The starting design is a 119-residue nanobody modeled against a DprA winged helix domain-containing protein from Eubacteriales.

Target sequence, possibly one domain of the protein: MDEELFRHLVFLEKDSGIDMEEFIKLGYFIRCNDTVYRTEKLEEELKEFIEVKKESLFAAIKELGSAKDINKVMELAGIQQFITFSILADELVREGRIVKDKENICLLK

Starting nanobody: QVQLQESGGGLVQAGGSLRLSCAASGFTLSTNVVGWYRQAPGKEREFVAWIVGIWYLKYADSVKGRFTISRDNAKNTVYLQMNSLKPEDTAVYYCARRDIFSLDTNWYWGQGTQVTVSS

Here is the predicted structure of the unmutated complex.
Amino acid sequence: MDEELFRHLVFLEKDSGIDMEEFIKLGYFIRCNDTVYRTEKLEEELKEFIEVKKESLFAAIKELGSAKDINKVMELAGIQQFITFSILADELVREGRIVKDKENICLLK
Amino acid sequence: QVQLQESGGGLVQAGGSLRLSCAASGFTLSTNVVGWYRQAPGKEREFVAWIVGIWYLKYADSVKGRFTISRDNAKNTVYLQMNSLKPEDTAVYYCARRDIFSLDTNWYWGQGTQVTVSS
Repeated sequence: MDEELFRHLVFLEKDSGIDMEEFIKLGYFIRCNDTVYRTEKLEEELKEFIEVKKESLFAAIKELGSAKDINKVMELAGIQQFITFSILADELVREGRIVKDKENICLLK
Repeated sequence: QVQLQESGGGLVQAGGSLRLSCAASGFTLSTNVVGWYRQAPGKEREFVAWIVGIWYLKYADSVKGRFTISRDNAKNTVYLQMNSLKPEDTAVYYCARRDIFSLDTNWYWGQGTQVTVSS
């Protein structure tokens, strides 16, 4: 599971640049006729990806004291894509672990 | 049970503004792609705007600079602020969502709200 596959899952774009046949071989998808379905393997790995990256993001924000420099936060957290950052940060806000103040993110605890 | 309830549609003069609301229940906004689509009579339903995560916003080119999507997590509600409305914006506007993290990749639709822009 990587951020390119994650981006594809978010947007379902046909020209996302992922190798669908490789992911079918890995067991992430099953093709039935002309329809592609997600597997339980994909769901489990997606859950782990989200939790690991979310905790890395939180740790990066804690180390820097804020998320004023989003690029630096993403680099420290090992997050390469803004969509990944955006979704994970939103989860942290919903969980009450960080707060969004317009364009800024700050720690609550 | 997942539900989407649109409101705020109506009749407005060209150049006017409307704000559509989509009240959501049964799911969390932060774990979904949420947005607006519209369908004019005799046309296919078309993308208007999405909001994903904390800052990821996407708009159709035809509405960029005029429409703004936003959300209020406390009210579990998504908004579409429509400014500088044109007659070609006349359509039924649907709120839609898709779960990012589940096996279910279907879009779920509200009932729609009519927007009519007159000259």

Numbering runs sequentially along each chain and follows no antibody scheme. The binder's CDR1 lies against target Asp90, Glu91 and Arg94, while framework Arg71 forms a salt bridge with that same aspartate. CDR2 covers a largely hydrophobic surface including target Phe11, Phe82 and Ile83, and its backbone hydrogen-bonds to target Ser86. CDR3 reaches target Leu12, Arg38, Glu43 and Ile50. All structures and binding effects here are computed estimates, untested by experiment.

Problem: What happens when Ser30Phe in CDR1 is combined with Leu103Arg in CDR3?

Solution: The pair is expected to enhance affinity, and this mutant becomes the current lead. Phe30 gives up serine's hydrogen bonds to target Glu91 and Arg94 but rests against Asp90, Val93 and Arg94. Where leucine touched target Arg38, Thr39 and Glu43, Arg103 forms a salt bridge with Glu43. Added packing, charge pairing or both could be responsible.

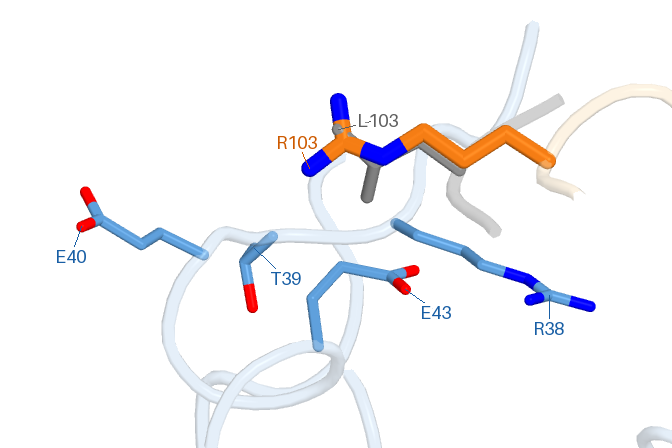
Leu103Arg near target Arg38 and Glu43, with the old side chain gray, the new one orange and target residues blue. The close-ups each come from a single predicted structure, whose polar contacts are dashed; the text counts only contacts that most of the models share.

Problem: How does the current lead respond to Phe30Trp in CDR1 with Arg98Ile in CDR3?

Solution: A large reduction in affinity is expected. The mutant cannot be placed reliably, so its contacts are unknown. Tryptophan may be too bulky beside target Val93, or isoleucine may poorly replace an arginine that touched target Leu12 and bonded to the Val10 backbone.

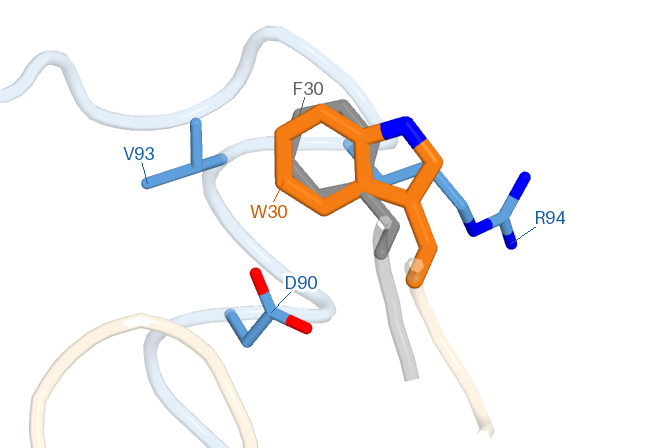
Phe30Trp beside target Asp90, Val93 and Arg94.

Problem: What does Tyr56Ile in CDR2 do on its own?

Solution: It is expected to reduce affinity. Isoleucine still meets target Phe11, Phe82 and Ile83, but binder positions 52 and 56 lose their backbone hydrogen bonds to target Ser86. A short, branched side chain probably seats the loop less well than tyrosine does.

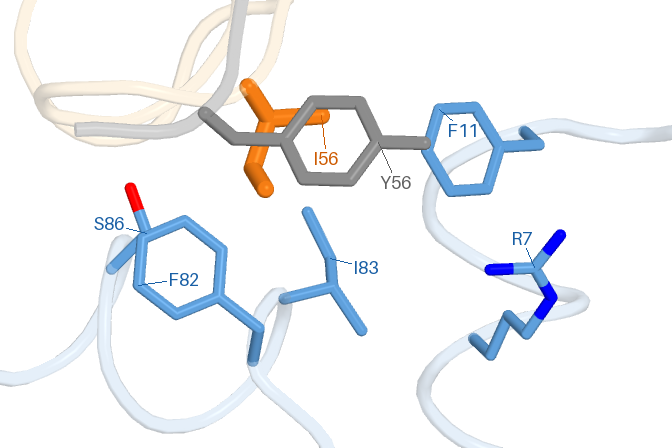
Tyr56Ile among target Phe11, Phe82, Ile83 and Ser86.

Problem: Does Ser102Gly in CDR3 alter predicted affinity?

Solution: Little change is expected, and the current lead stays. Serine only grazed target Arg38, whereas glycine hydrogen-bonds to it through the backbone. The serine side chain appears to contribute little.

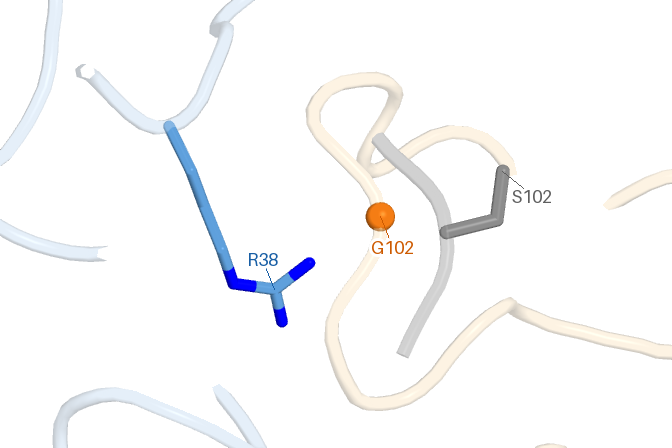
Ser102Gly next to target Arg38.

Problem: What follows from Trp50Ser in CDR2 together with Arg98Leu in CDR3?

Solution: Predicted affinity is about the same, and neither mutation is kept. Trp50 touched target Phe11, and Arg98 engaged target Val10 and Leu12; neither replacement holds a lasting contact. Binder Val33 and Val52 now meet target Phe11, which may compensate. Losing Arg98 is therefore unlikely by itself to explain the earlier Phe30Trp and Arg98Ile result.

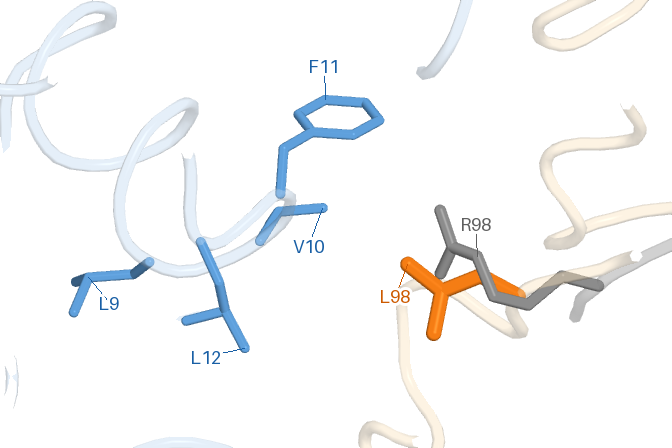
Arg98Leu near target Val10, Phe11 and Leu12.

Problem: How do two histidines fare, Phe30His in CDR1 and Gly53His in CDR2?

Solution: They are expected to reduce affinity. His53 gains a hydrogen bond to target Asp90, which glycine hardly reached, but His30 loses target Val93 and only brushes Asp90 and Arg94. The lost phenylalanine packing may outweigh the new bond.

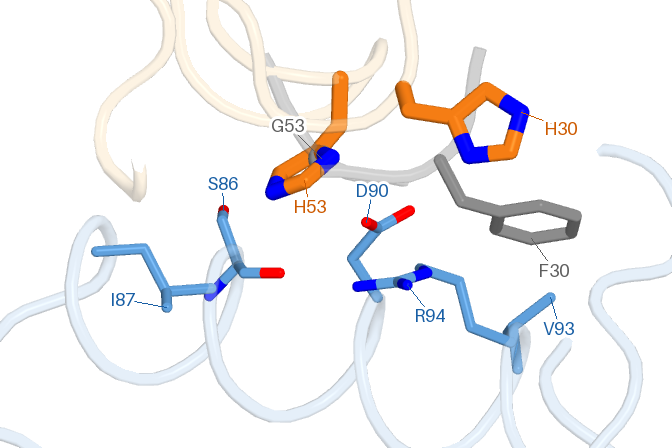
Gly53His and Phe30His along target Ser86, Asp90, Val93 and Arg94.

Problem: Within CDR1, what is the effect of Phe30Ser plus Val33Ile?

Solution: Affinity is expected to fall. Ile33 meets target Val10 more fully than valine did, but Ser30 touches only target Asp90, leaving Val93 and Arg94. This suggests that Phe30 matters, although the paired mutation prevents a clean assignment.

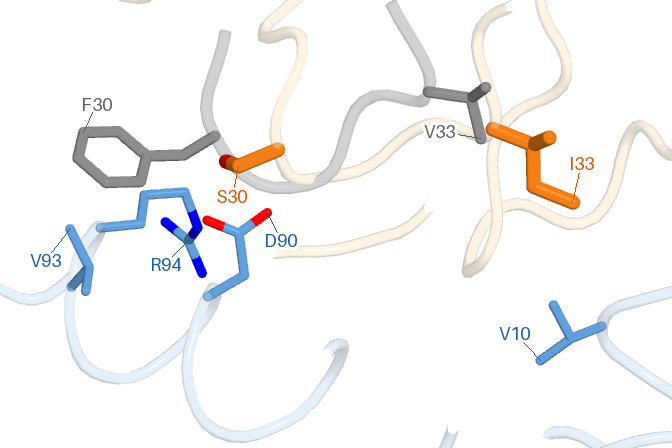
Phe30Ser and Val33Ile with target Val10, Asp90, Val93 and Arg94.

Problem: What if CDR2 takes two aromatic residues, Val52Tyr and Gly53Phe?

Solution: This mutant is expected to have reduced affinity. Tyr52 adds target Phe11 to valine's partners, Ile83 and Ile87, and Phe53 reaches target Lys100. However, binder Phe30 leaves target Val93, and binder Ile54 loses its backbone bond to Lys100. The added bulk may unsettle neighboring contacts.

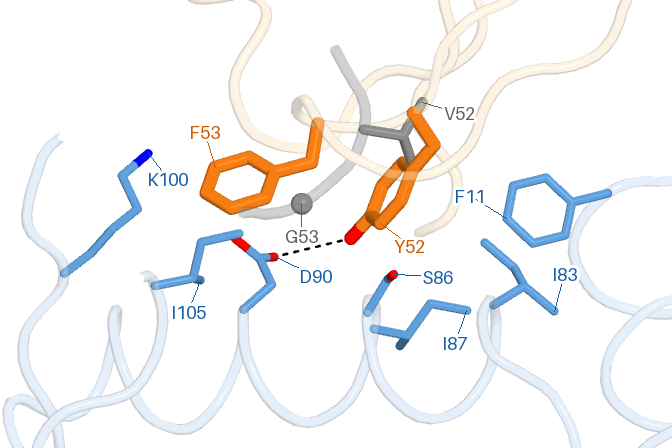
Val52Tyr and Gly53Phe near target Phe11, Ile83, Ile87 and Lys100.

Problem: How does Phe30Tyr in CDR1 with Gly53Val in CDR2 compare with the current lead?

Solution: The combination is expected to reduce affinity greatly, and modeling yields no dependable bound arrangement. Glycine sat close to target Ser86, Ile87 and Asp90, where a branched valine may not fit. Tyrosine's added hydroxyl could also interfere, but there are no new contacts to judge from.

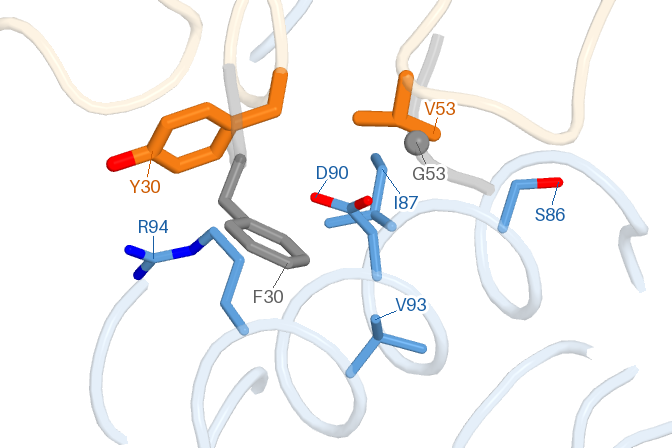
Phe30Tyr and Gly53Val with target Ser86, Ile87, Asp90 and Val93.

Problem: What is predicted for Tyr56Arg alone in CDR2?

Solution: Affinity is expected to drop sharply, and no trustworthy pose emerges. Tyrosine lay against target Phe11, Phe82 and Ile83. That nonpolar patch probably offers little to repay the cost of stripping water from a charged arginine.

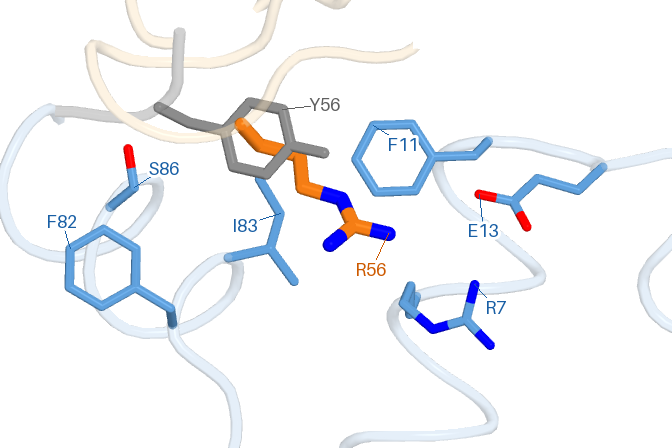
Tyr56Arg among target Phe11, Phe82 and Ile83.

Problem: What results from pairing Val52Tyr in CDR2 with Thr105Ser in CDR3?

Solution: Reduced affinity is expected, along with a shifted pose. Tyr52 keeps target Ile87 but loses Ile83. Ser105 trades target Leu12 for Phe29 and Val36, bonding to the Val36 backbone. Meanwhile, binder Phe30 leaves target Asp90 and Val93. Both Tyr52 mutants thus disturb CDR1, hinting that a smaller residue suits position 52.

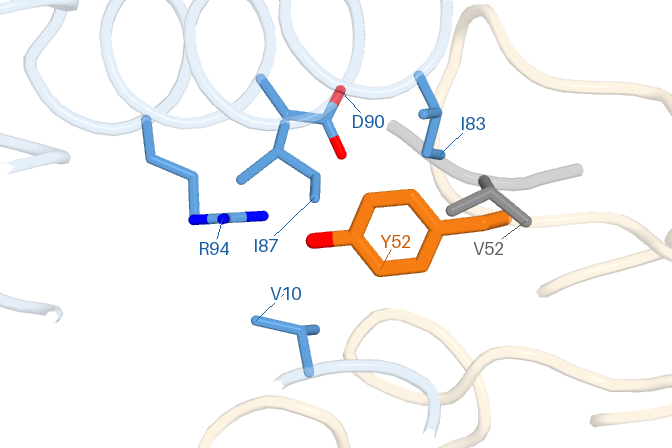
Val52Tyr near target Val10, Ile83 and Ile87.

Problem: How does the single CDR1 mutation Thr31Asn fare?

Solution: It is expected to enhance affinity and joins Phe30 and Arg103 in the current lead. Threonine's backbone bonded to target Asp90, whereas asparagine hydrogen-bonds to target Glu91. An amide is a good donor for a carboxylate, which may explain the gain. Binder residues 52, 55 and 56 lose backbone bonds to target Ser86, so those seem dispensable.

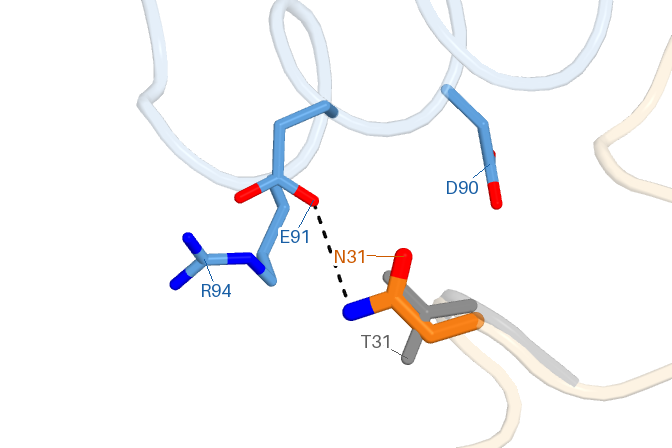
Thr31Asn beside target Asp90, Glu91 and Arg94.

Problem: What do Asn31Tyr in CDR1 and Tyr56Phe in CDR2 do together?

Solution: They are expected to reduce affinity substantially. Tyr31 still hydrogen-bonds to target Glu91 and adds Ile87, while Phe56 keeps target Phe11 and Ile83 but loses Phe82. Binder Phe30 and Trp55 both come away from target Val93. These modest shifts do not fully explain so large a drop.

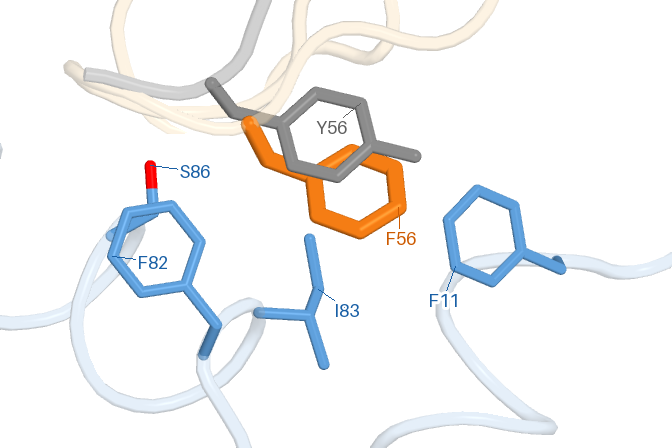
Tyr56Phe with target Phe11, Phe82, Ile83 and Ser86.

Problem: Where does Ile54Phe in CDR2 plus Arg103Asn in CDR3 leave the design?

Solution: Its affinity is expected to decrease. Phe54 preserves isoleucine's packing and backbone bond with target Lys100. The shorter, neutral Asn103 scarcely reaches target Glu43, making the lost salt bridge the likelier cause.

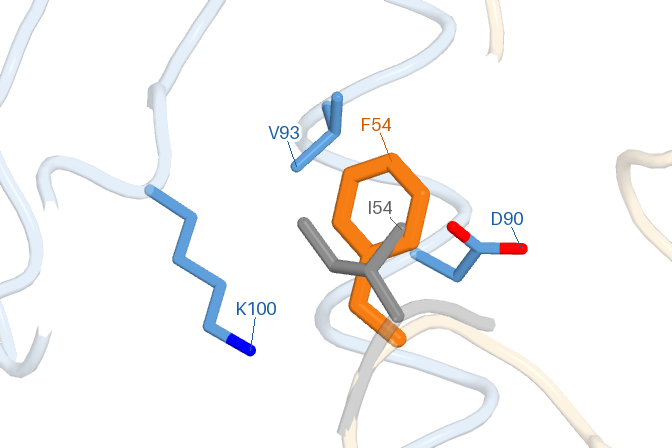
Ile54Phe near target Asp90, Val93 and Lys100.

Problem: What comes of Ile54Val in CDR2 with Asp99Gly in CDR3?

Solution: Enhanced affinity is expected, and both mutations enter the current lead. Val54 retains the contacts with target Lys100. Asp99 had no stable target partner, but Gly99 makes a backbone hydrogen bond to target Arg38, as binder Ile100 and Arg103 now also do. Glycine's flexibility may let CDR3 settle against this target strand, though neither mutation is tested alone.

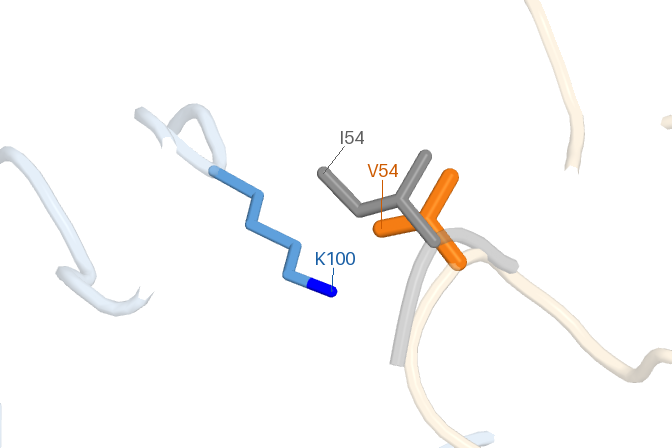
Ile54Val against target Lys100.

Problem: How does the current lead take Tyr56Trp in CDR2 with Phe101Asn in CDR3?

Solution: A steep loss of affinity is expected. Trp56 keeps target Ile83 and the backbone bond to Ser86 but exchanges Phe11 for Phe82. Phe101 lay against target Ile50 and Ile87, whereas Asn101 only skims Arg38 and Ile50. Losing that hydrophobic packing plausibly hurts, and the larger ring at 56 may contribute.

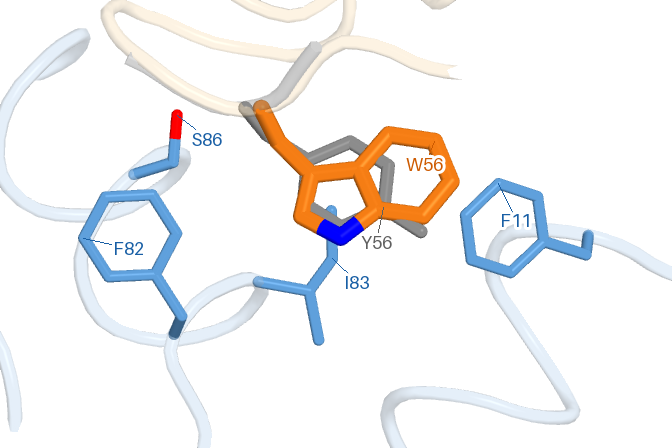
Tyr56Trp among target Phe11, Phe82, Ile83 and Ser86.

The best design overall carries Ser30Phe, Thr31Asn, Ile54Val, Asp99Gly and Leu103Arg. Its predicted affinity is far above that of the start, and its interface is modeled with moderate confidence.

Final nanobody: QVQLQESGGGLVQAGGSLRLSCAASGFTLFNNVVGWYRQAPGKEREFVAWIVGVWYLKYADSVKGRFTISRDNAKNTVYLQMNSLKPEDTAVYYCARRGIFSRDTNWYWGQGTQVTVSS

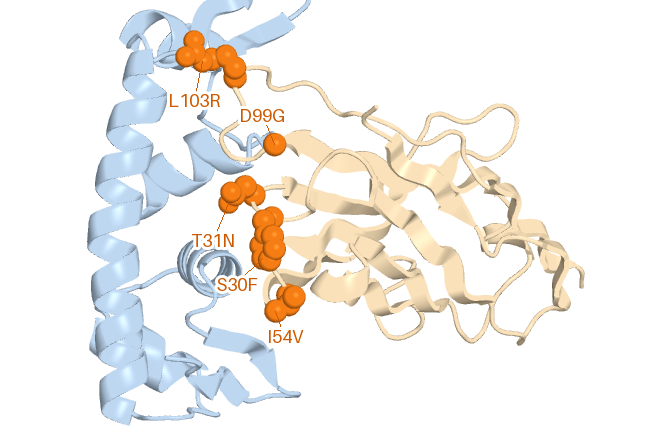
The final complex, with the target pale blue, the binder pale orange and side chains that differ from the start as orange spheres.

Against this target, the predictions favor well-fitted hydrophobic residues flanked by partners for acidic side chains. In CDR1, that means phenylalanine at 30 against target Asp90, Val93 and Arg94, and asparagine at 31 bonding to target Glu91. In CDR2, they favor tyrosine at 56 on target Phe11 and Ile83, with compact residues at 52 to 54. Binder Trp55, never varied, spans target Phe82, Phe85, Ala89, Val93 and Lys100.

In CDR3, the favored arrangement has glycine at 99 with the loop's backbone bonded to target Arg38, phenylalanine at 101 on target Ile50 and Ile87, and arginine at 103 paired with target Glu43. The side chains at binder positions 50, 98 and 102 appear less critical.

The predictions argue against replacing binder Tyr56, especially with arginine. Less directly, because the evidence comes from paired mutations, they also disfavor replacing Phe30, adding bulk at 31, 52 or 53, putting a small polar residue at 101, and removing the positive charge at 103.